A binder for this site on a DUF2850 domain-containing protein from Pseudomonadota faces a mixed chemical surface. Acidic side chains and lysines lie close together across strands and loops, interspersed with threonines, aromatic residues and accessible backbone. Covering such a surface displaces water from polar groups, which then need suitable new partners.

Target sequence: MIKKQSGNASSQFLLWLLVLVNTAGIAYYYYNTEIKAKQIPNLVGTWSGVNLTVSDEKGYKTWDDKTVTITEQQDRRFRGTFTYADGTKNFFGVIYPDNKSFTWVSTPSHGFVHGRILDDNTIGTCYVETWEHATAGCATLSRQK

Starting antibody Fv: VH: QVQLQESGPGLVKPSETLSLTCTVSGFSVSEYHLHWVRQAPGKGLEWLGVITNSGDAKYNTPFTSRLTISVDTSKNQFSLKLSSVTAADTAVYYCARPSDEAFAHWGQGTLVTVSS VL: EIVLTQSPDFQSVTPKEKVTITCRASQSVSFSLHWYQQKPDQSPKLLIKHADVLASGIPSRFSGSGSGTDFTLTINSLEAEDAATYYCQQHRPFSATFGQGTKLEIK

In silico complex, binder last:
Amino acid sequence: MIKKQSGNASSQFLLWLLVLVNTAGIAYYYYNTEIKAKQIPNLVGTWSGVNLTVSDEKGYKTWDDKTVTITEQQDRRFRGTFTYADGTKNFFGVIYPDNKSFTWVSTPSHGFVHGRILDDNTIGTCYVETWEHATAGCATLSRQK
Amino acid sequence: QVQLQESGPGLVKPSETLSLTCTVSGFSVSEYHLHWVRQAPGKGLEWLGVITNSGDAKYNTPFTSRLTISVDTSKNQFSLKLSSVTAADTAVYYCARPSDEAFAHWGQGTLVTVSS
Amino acid sequence: EIVLTQSPDFQSVTPKEKVTITCRASQSVSFSLHWYQQKPDQSPKLLIKHADVLASGIPSRFSGSGSGTDFTLTINSLEAEDAATYYCQQHRPFSATFGQGTKLEIK
């Protein structure tokens, strides 16, 4: 290539180098914005936070110790446990195809959870149930460790 | 309909093991965390520990070295063993079940006296 | 860990009067505080759950209030049958604590 006048070869080399660096930067940006956005979020872990509820029996209440543990996840499907004062229950859930929302059910239950993935370490969950007492509640849960 | 009933020896010698069983009906021992509470004569209620509905036990700190709580799902029972007893362990022993976080169901209690 | 301190330890009260018993937690328990009545030679009986929710079958003269660290049990018009010892209790999934008790007698 290239044995022209030194200034010409240096200018062409610098131009190609600038093109290569910009192309690599654009490809890296595209990889981060497109490829990462398609990754299924990993929800495995222990999550805790404040739960705010309203019900026909108890009225408005604040609970400062809501904790759930998602123990395994296969693709969009996950399972876990939550422990409350009376016992421990299993729940089973799915991440929506948009990678931003999820839902889960537990047994026994006459309701379900709707949730959103707010960031890698924060989820929002809302629970509704109609039996034995009408209850609605939401919690912002933070990943522990 | 929900019932808990304590049973076991009413007299235990010092340094021996106090052993009690709670028989439950109207629910399965595998559905709830189940608790032991005691009350020395003329004194207040003292929480001893819990057996979780998955079979794990947790104990109040003073009792961690002497207390064992276990469950027998086939008999619908859970049990307490307190080793190396002294006169300070003389008390009425209760089993209890939570409902909506509170201890809504109690056994009638059984007096255990530690004496030579 | 969490200590519940009741006040008073003992109270002698005239029938028909209002009685107030307090419970203070060493750290916040939110609304997870419960009240029990125990008569001589009987098991404890749940009166109030979650600070202010009356348990099933409990007379409406009993009420509770508070959240966080300071809680109150109120008997609005004392009946002779209310002579008993009263306990507050906090309960977490793997632990529980009782207050020392308040003995209530009728004058």

All structures and changes in binding described here come from computation, and none has been checked by experiment. Numbering is sequential along each chain rather than following an antibody scheme. Binder residues are marked VH or VL, and unmarked residues belong to the target. Each step is compared with the reference, the best design so far, which is initially the starting Fv.

## Step 1: VL F31S

VL F31S, in CDR-L1, leaves predicted affinity about the same. The phenylalanine rests against target K61 and T62, which the small serine only grazes. Nearby, VL S30 moves its hydrogen bond from the T62 backbone to D64, VL H50 gains a backbone hydrogen bond to K61, and VL F94 loses contact with T83. These changes may offset one another, and the reference stays.

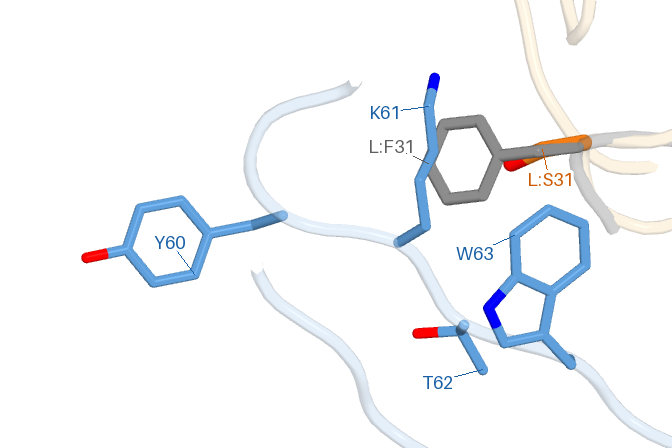
Close-up of VL F31S, with the old side chain in gray, the new one in orange, and target Y60, K61, T62 and W63 in blue. Only one of the repeated predictions is pictured each time, with dashes for its possible hydrogen bonds; the text counts only contacts that most of the models share.

## Step 2: VL K49A

The framework substitution VL K49A gives a predicted loss and is not kept. Lysine forms a salt bridge with target E57, whereas alanine, short and uncharged, makes no lasting contact. The missing charge pair is the likely cost, a reminder that framework residues can belong to the binding surface.

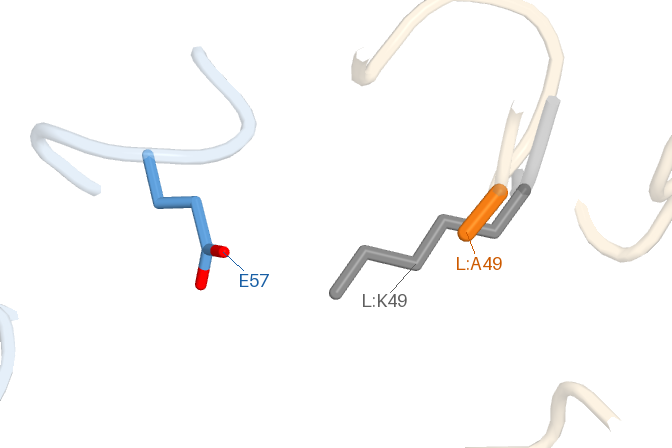
VL K49A is shown beside target E57.

## Step 3: VH H33Y and VL K49N

Together, VH H33Y and VL K49N are strongly disfavored by the calculation and are dropped. In the reference, VH H33 of CDR-H1 lies against target D86 and G87 and shares a backbone-to-backbone hydrogen bond with D86, while VL K49 pairs with E57. The variant cannot be placed reliably on the target, so its contacts are unknown. Neutral asparagine cannot preserve a salt bridge, but the loss cannot be divided between the substitutions.

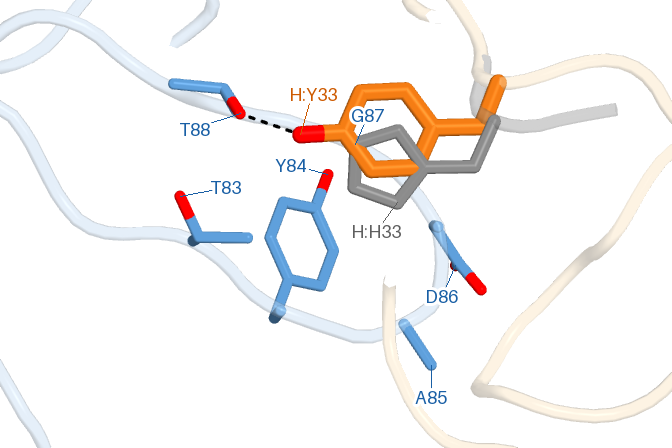
VH H33Y is shown with target residues T83 through T88.

## Step 4: VL D52H

With VL D52H, in CDR-L2, predicted affinity falls, so aspartate stays. Its carboxylate pairs with target K61, while the largely neutral histidine finds no stable partner. The salt bridge between VL R92 and target D64 also disappears. A negative charge facing K61 therefore seems useful, and removing it may disturb contacts farther away.

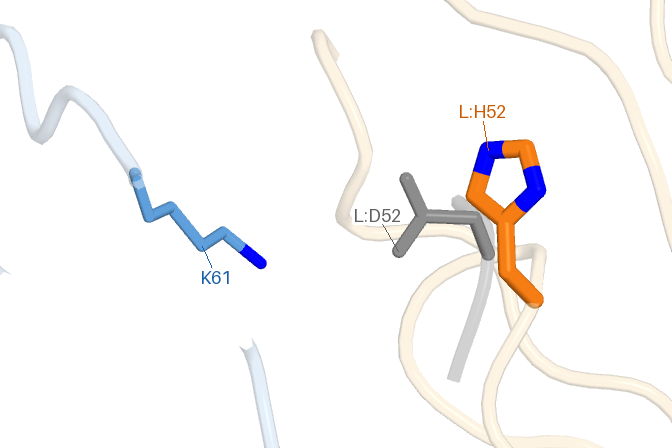
VL D52H appears with target K61.

## Step 5: VH H33F

VH H33F makes a better predicted binder and becomes the reference. Phenylalanine keeps the main-chain hydrogen bond with target D86 and the packing against D86 and G87, and it also reaches T83. A bond between backbones can survive a change of side chain. The larger, less polar ring plausibly covers this patch better, since glycine leaves the backbone open and threonine offers a methyl group.

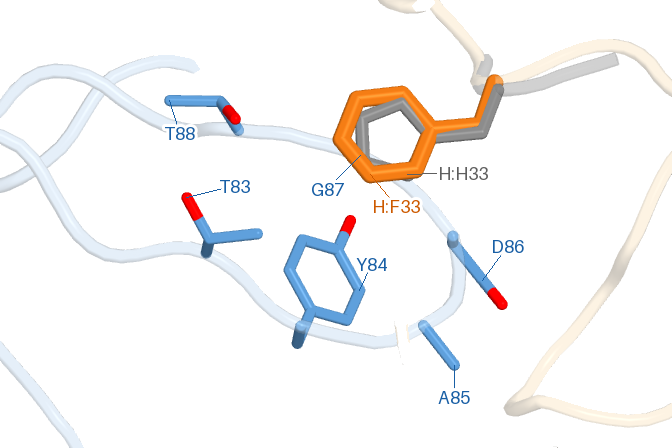
VH H33F is drawn with the target segment from T83 to T88.

## Step 6: VL F31S

On the new reference, VL F31S again brings no clear predicted change and is not adopted. Packing against target K61 dwindles to a glancing contact, and VL V53 loses touch with E57, while VL H50 gains a backbone hydrogen bond to K61. The aromatic ring appears dispensable, although serine alone offers no advantage.

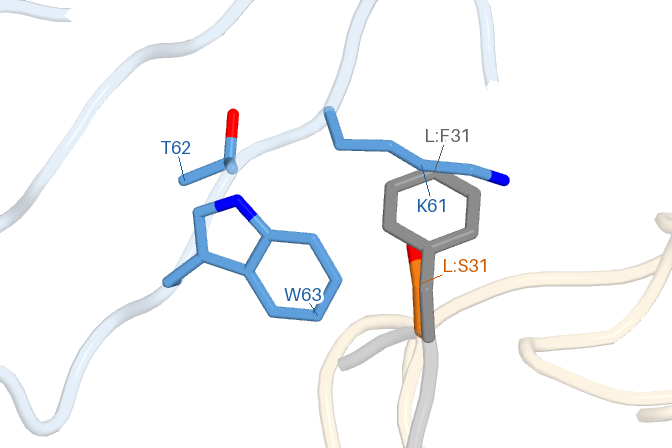
VL F31S is shown with target K61, T62 and W63.

## Step 7: VH F33L and VH E101M

The calculation is indifferent to VH F33L combined with VH E101M, and the reference stands. Leucine retains the contacts with target D86 and G87 but loses T83. In CDR-H3, methionine keeps the glutamate's contact with A85 and backbone hydrogen bond to D86, and adds packing against W63 and Y84. VL F31 also gains T62 as VL V53 loses E57. One substitution may compensate for the other, or both may be neutral.

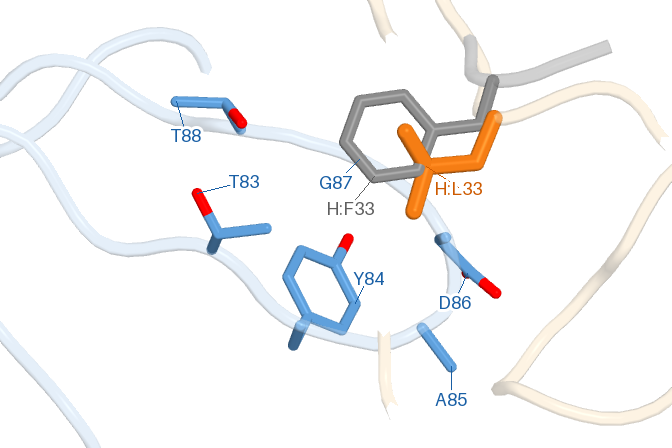
VH F33L appears alongside target residues T83 through T88.

## Step 8: VL H50L and VL H91N

Predicted affinity holds roughly level with VL H50L and VL H91N, and neither is carried forward. In CDR-L2, leucine sits against target K58 and W63 as histidine does, and adds a backbone hydrogen bond to K61. In CDR-L3, asparagine gives up the histidine's hydrogen bond to the A85 backbone and most of its packing there.

Elsewhere, VL F31 gains contact with T62 and W63, VL S30 and VL F94 lose their respective contacts with T62 and T83, and VH D100 comes near the like charge of D86. The level outcome may reflect a balance of these changes.

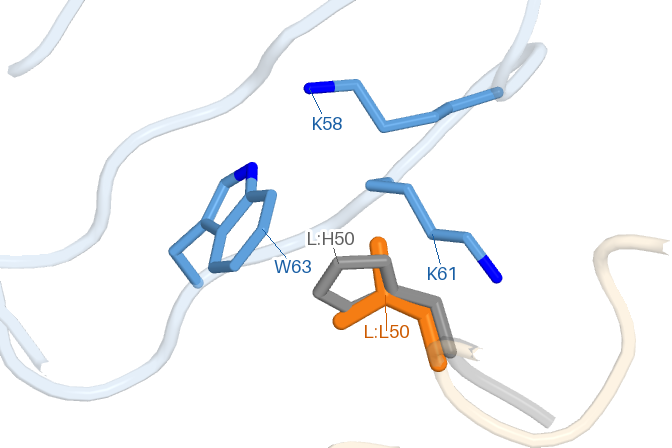
VL H50L is drawn with target K58, K61 and W63.

## Step 9: VH E31Y and VL V53K

A large predicted loss follows VH E31Y with VL V53K, and the pair is discarded. In the reference, VH E31 only brushes target D86, while VL V53 in CDR-L2 lies against E57 and K58. No dependable binding geometry emerges for the variant. Lysine might be repelled by K58, or the bulky tyrosine might fit poorly, but neither substitution is tested alone.

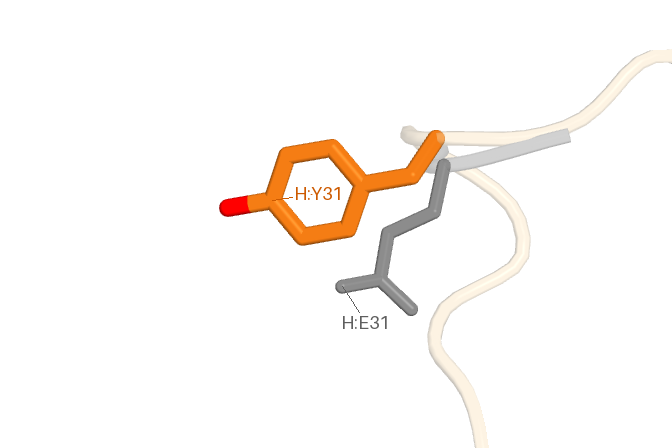
VH E31Y is shown with the variant laid onto the earlier design's pose, with no target residue near enough to draw.

## Step 10: VL S30T and VL F31S

VL S30T and VL F31S together yield a predicted gain, and both enter the reference. Threonine preserves the serine's hydrogen bond to the target T62 backbone and adds packing against D64. VL S31 contacts K61, as the phenylalanine does.

Step 6 shows that VL F31S alone is neutral on the same reference, so threonine makes the difference in this setting. Its extra methyl group probably adds contact while the hydroxyl keeps its role. Whether it needs the neighboring serine is untested.

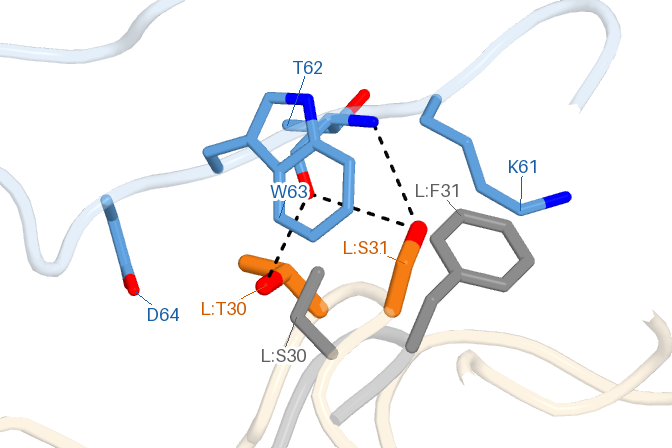
VL S30T and VL F31S are shown with target K61, T62, W63 and D64.

## Step 11: VH E31D

VH E31D, in CDR-H1, makes no appreciable difference to predicted binding, so glutamate remains. Neither side chain holds a persistent contact with the target. Shortening such a residue while preserving its charge would be expected to matter little.

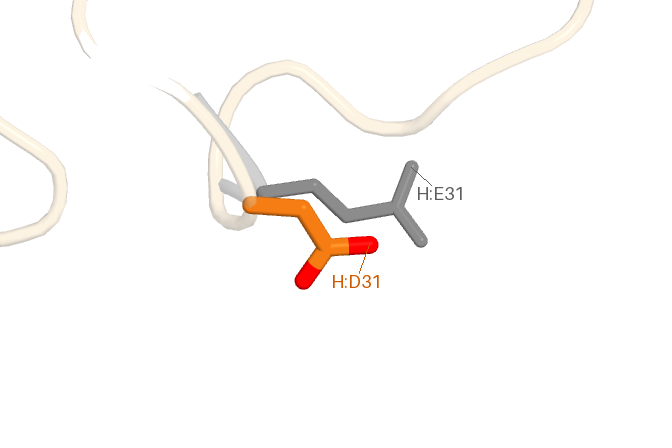
VH E31D is shown with no target residue close enough to be drawn.

## Step 12: VH P98N and VL H91I

Combining VH P98N with VL H91I produces a much poorer predicted binder, which is set aside. The CDR-H3 proline rests against target D86, and asparagine touches both A85 and D86. Isoleucine keeps the histidine's packing against A85, although VL P93 loses its own. These modest changes do not explain so large a loss, and either substitution could be responsible.

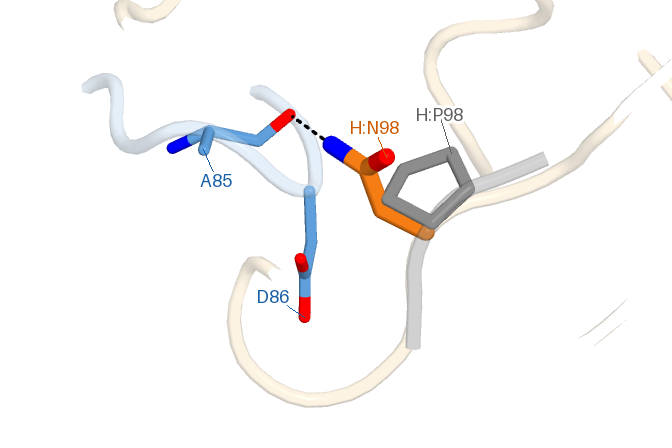
VH P98N appears with target A85 and D86.

## Step 13: VH P98R

VH P98R is disfavored by the calculation, and proline is retained. Arginine keeps contact with target D86, adds packing against A85 and hydrogen-bonds to its backbone. Meanwhile, VL P93 loses contact with Y84 and A85. Proline's ring restricts the backbone and may hold CDR-H3 in a shape that lets both chains meet this target loop. New contacts at the substituted position need not improve the whole interface.

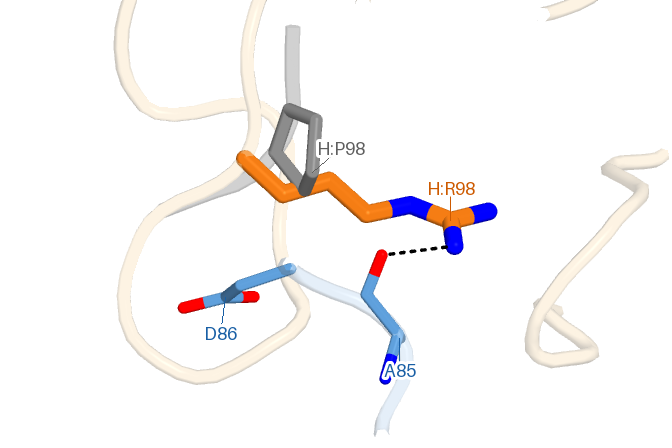
VH P98R is drawn beside target A85 and D86.

## Step 14: VH F33H

Predicted affinity falls with the reversion VH F33H, so phenylalanine stays. Histidine maintains the backbone hydrogen bond with target D86 and the packing against D86 and G87, but no longer reaches T83. This mirrors step 5 with a different CDR-L1 sequence and supports the inference that a nonpolar side chain suits this patch.

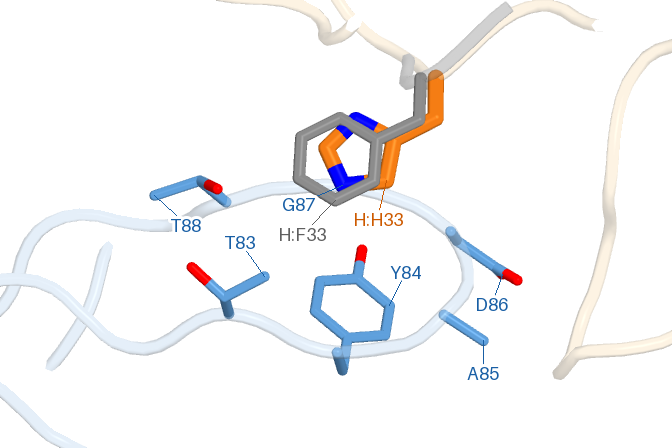
VH F33H is shown with the target segment from T83 to T88.

## Step 15: VH N53T

Predicted affinity rises with VH N53T, in CDR-H2, and the variant becomes the reference. Asparagine hydrogen-bonds to the backbone of target T88. Threonine also bonds to T88, and VH F33 now packs against that residue too. The shorter side chain may supply a polar partner while letting the nearby ring settle closer.

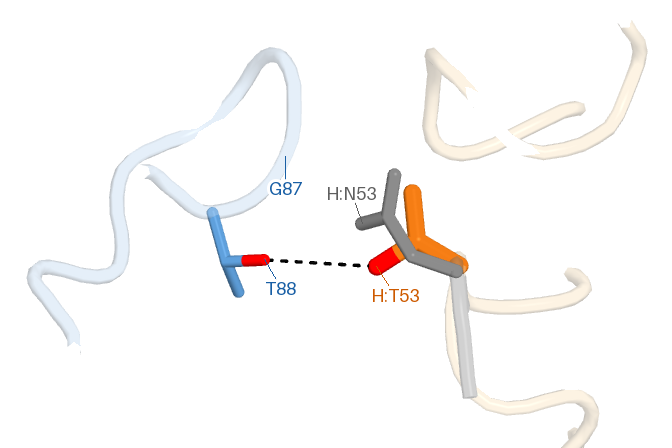
VH N53T appears with target G87 and T88.

## Step 16: VH P98D

VH P98D causes a large predicted loss and is rejected. Proline lies against target D86, but the aspartate variant has no trustworthy placement from which to read contacts. Every variant lacking this proline fares worse, consistent with a role in loop shape. Repulsion between the new carboxylate and D86 could add a further penalty.

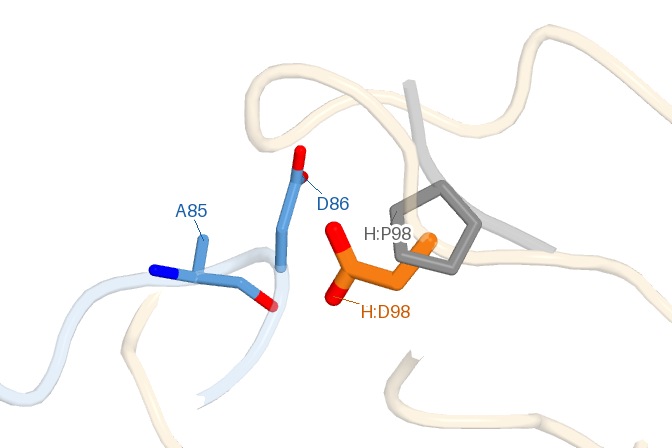
VH P98D is shown with target A85 and D86, with the variant laid onto the earlier design's pose.

## The final design

The best design overall is the reference from step 15, which carries VH H33F, VH N53T, VL S30T and VL F31S. It is a far better predicted binder than the starting Fv, and its interface is modelled with confidence.

Final sequence: VH: QVQLQESGPGLVKPSETLSLTCTVSGFSVSEYFLHWVRQAPGKGLEWLGVITTSGDAKYNTPFTSRLTISVDTSKNQFSLKLSSVTAADTAVYYCARPSDEAFAHWGQGTLVTVSS VL: EIVLTQSPDFQSVTPKEKVTITCRASQSVTSSLHWYQQKPDQSPKLLIKHADVLASGIPSRFSGSGSGTDFTLTINSLEAEDAATYYCQQHRPFSATFGQGTKLEIK

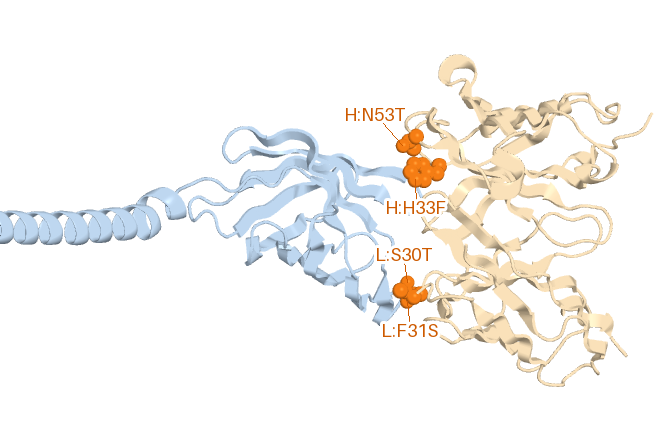
The whole final complex is shown with the target in pale blue, the binder in pale orange, and the side chains that differ from the start as orange spheres.

## What this target wants from a binder

Along target T83 to T88, the predictions favor nonpolar packing supported by hydrogen bonds. Phenylalanine at VH 33 covers T83, D86, G87 and T88 and is preferred to histidine, while leucine and tyrosine are tested only alongside other substitutions. Threonine at VH 53 offers T88 a compact polar partner. Proline is preferred at VH 98, near the backbone hydrogen bonds from VH D100 and VH E101 to D86. VL H91 and VL P93 also lie against this segment.

Along target K61 to D64, the favored pair is small and hydroxyl-bearing: threonine at VL 30 and serine at VL 31, both bonded to the T62 backbone in the final model. Around them, the predictions favor matched charges, with lysine at VL 49 facing E57 and aspartate at VL 52 facing K61. The final model also pairs VH D100 with K58, VH E101 with K66 and VL R92 with D64, although no step isolates their value.

The calculations argue against removing the charges at VL 49 or VL 52, combining VH E31Y with VL V53K, and replacing VH P98, particularly with an acid beside target D86. They favor modest changes that extend packing while preserving those charge pairs and the hydrogen bonds to T62, D86 and T88.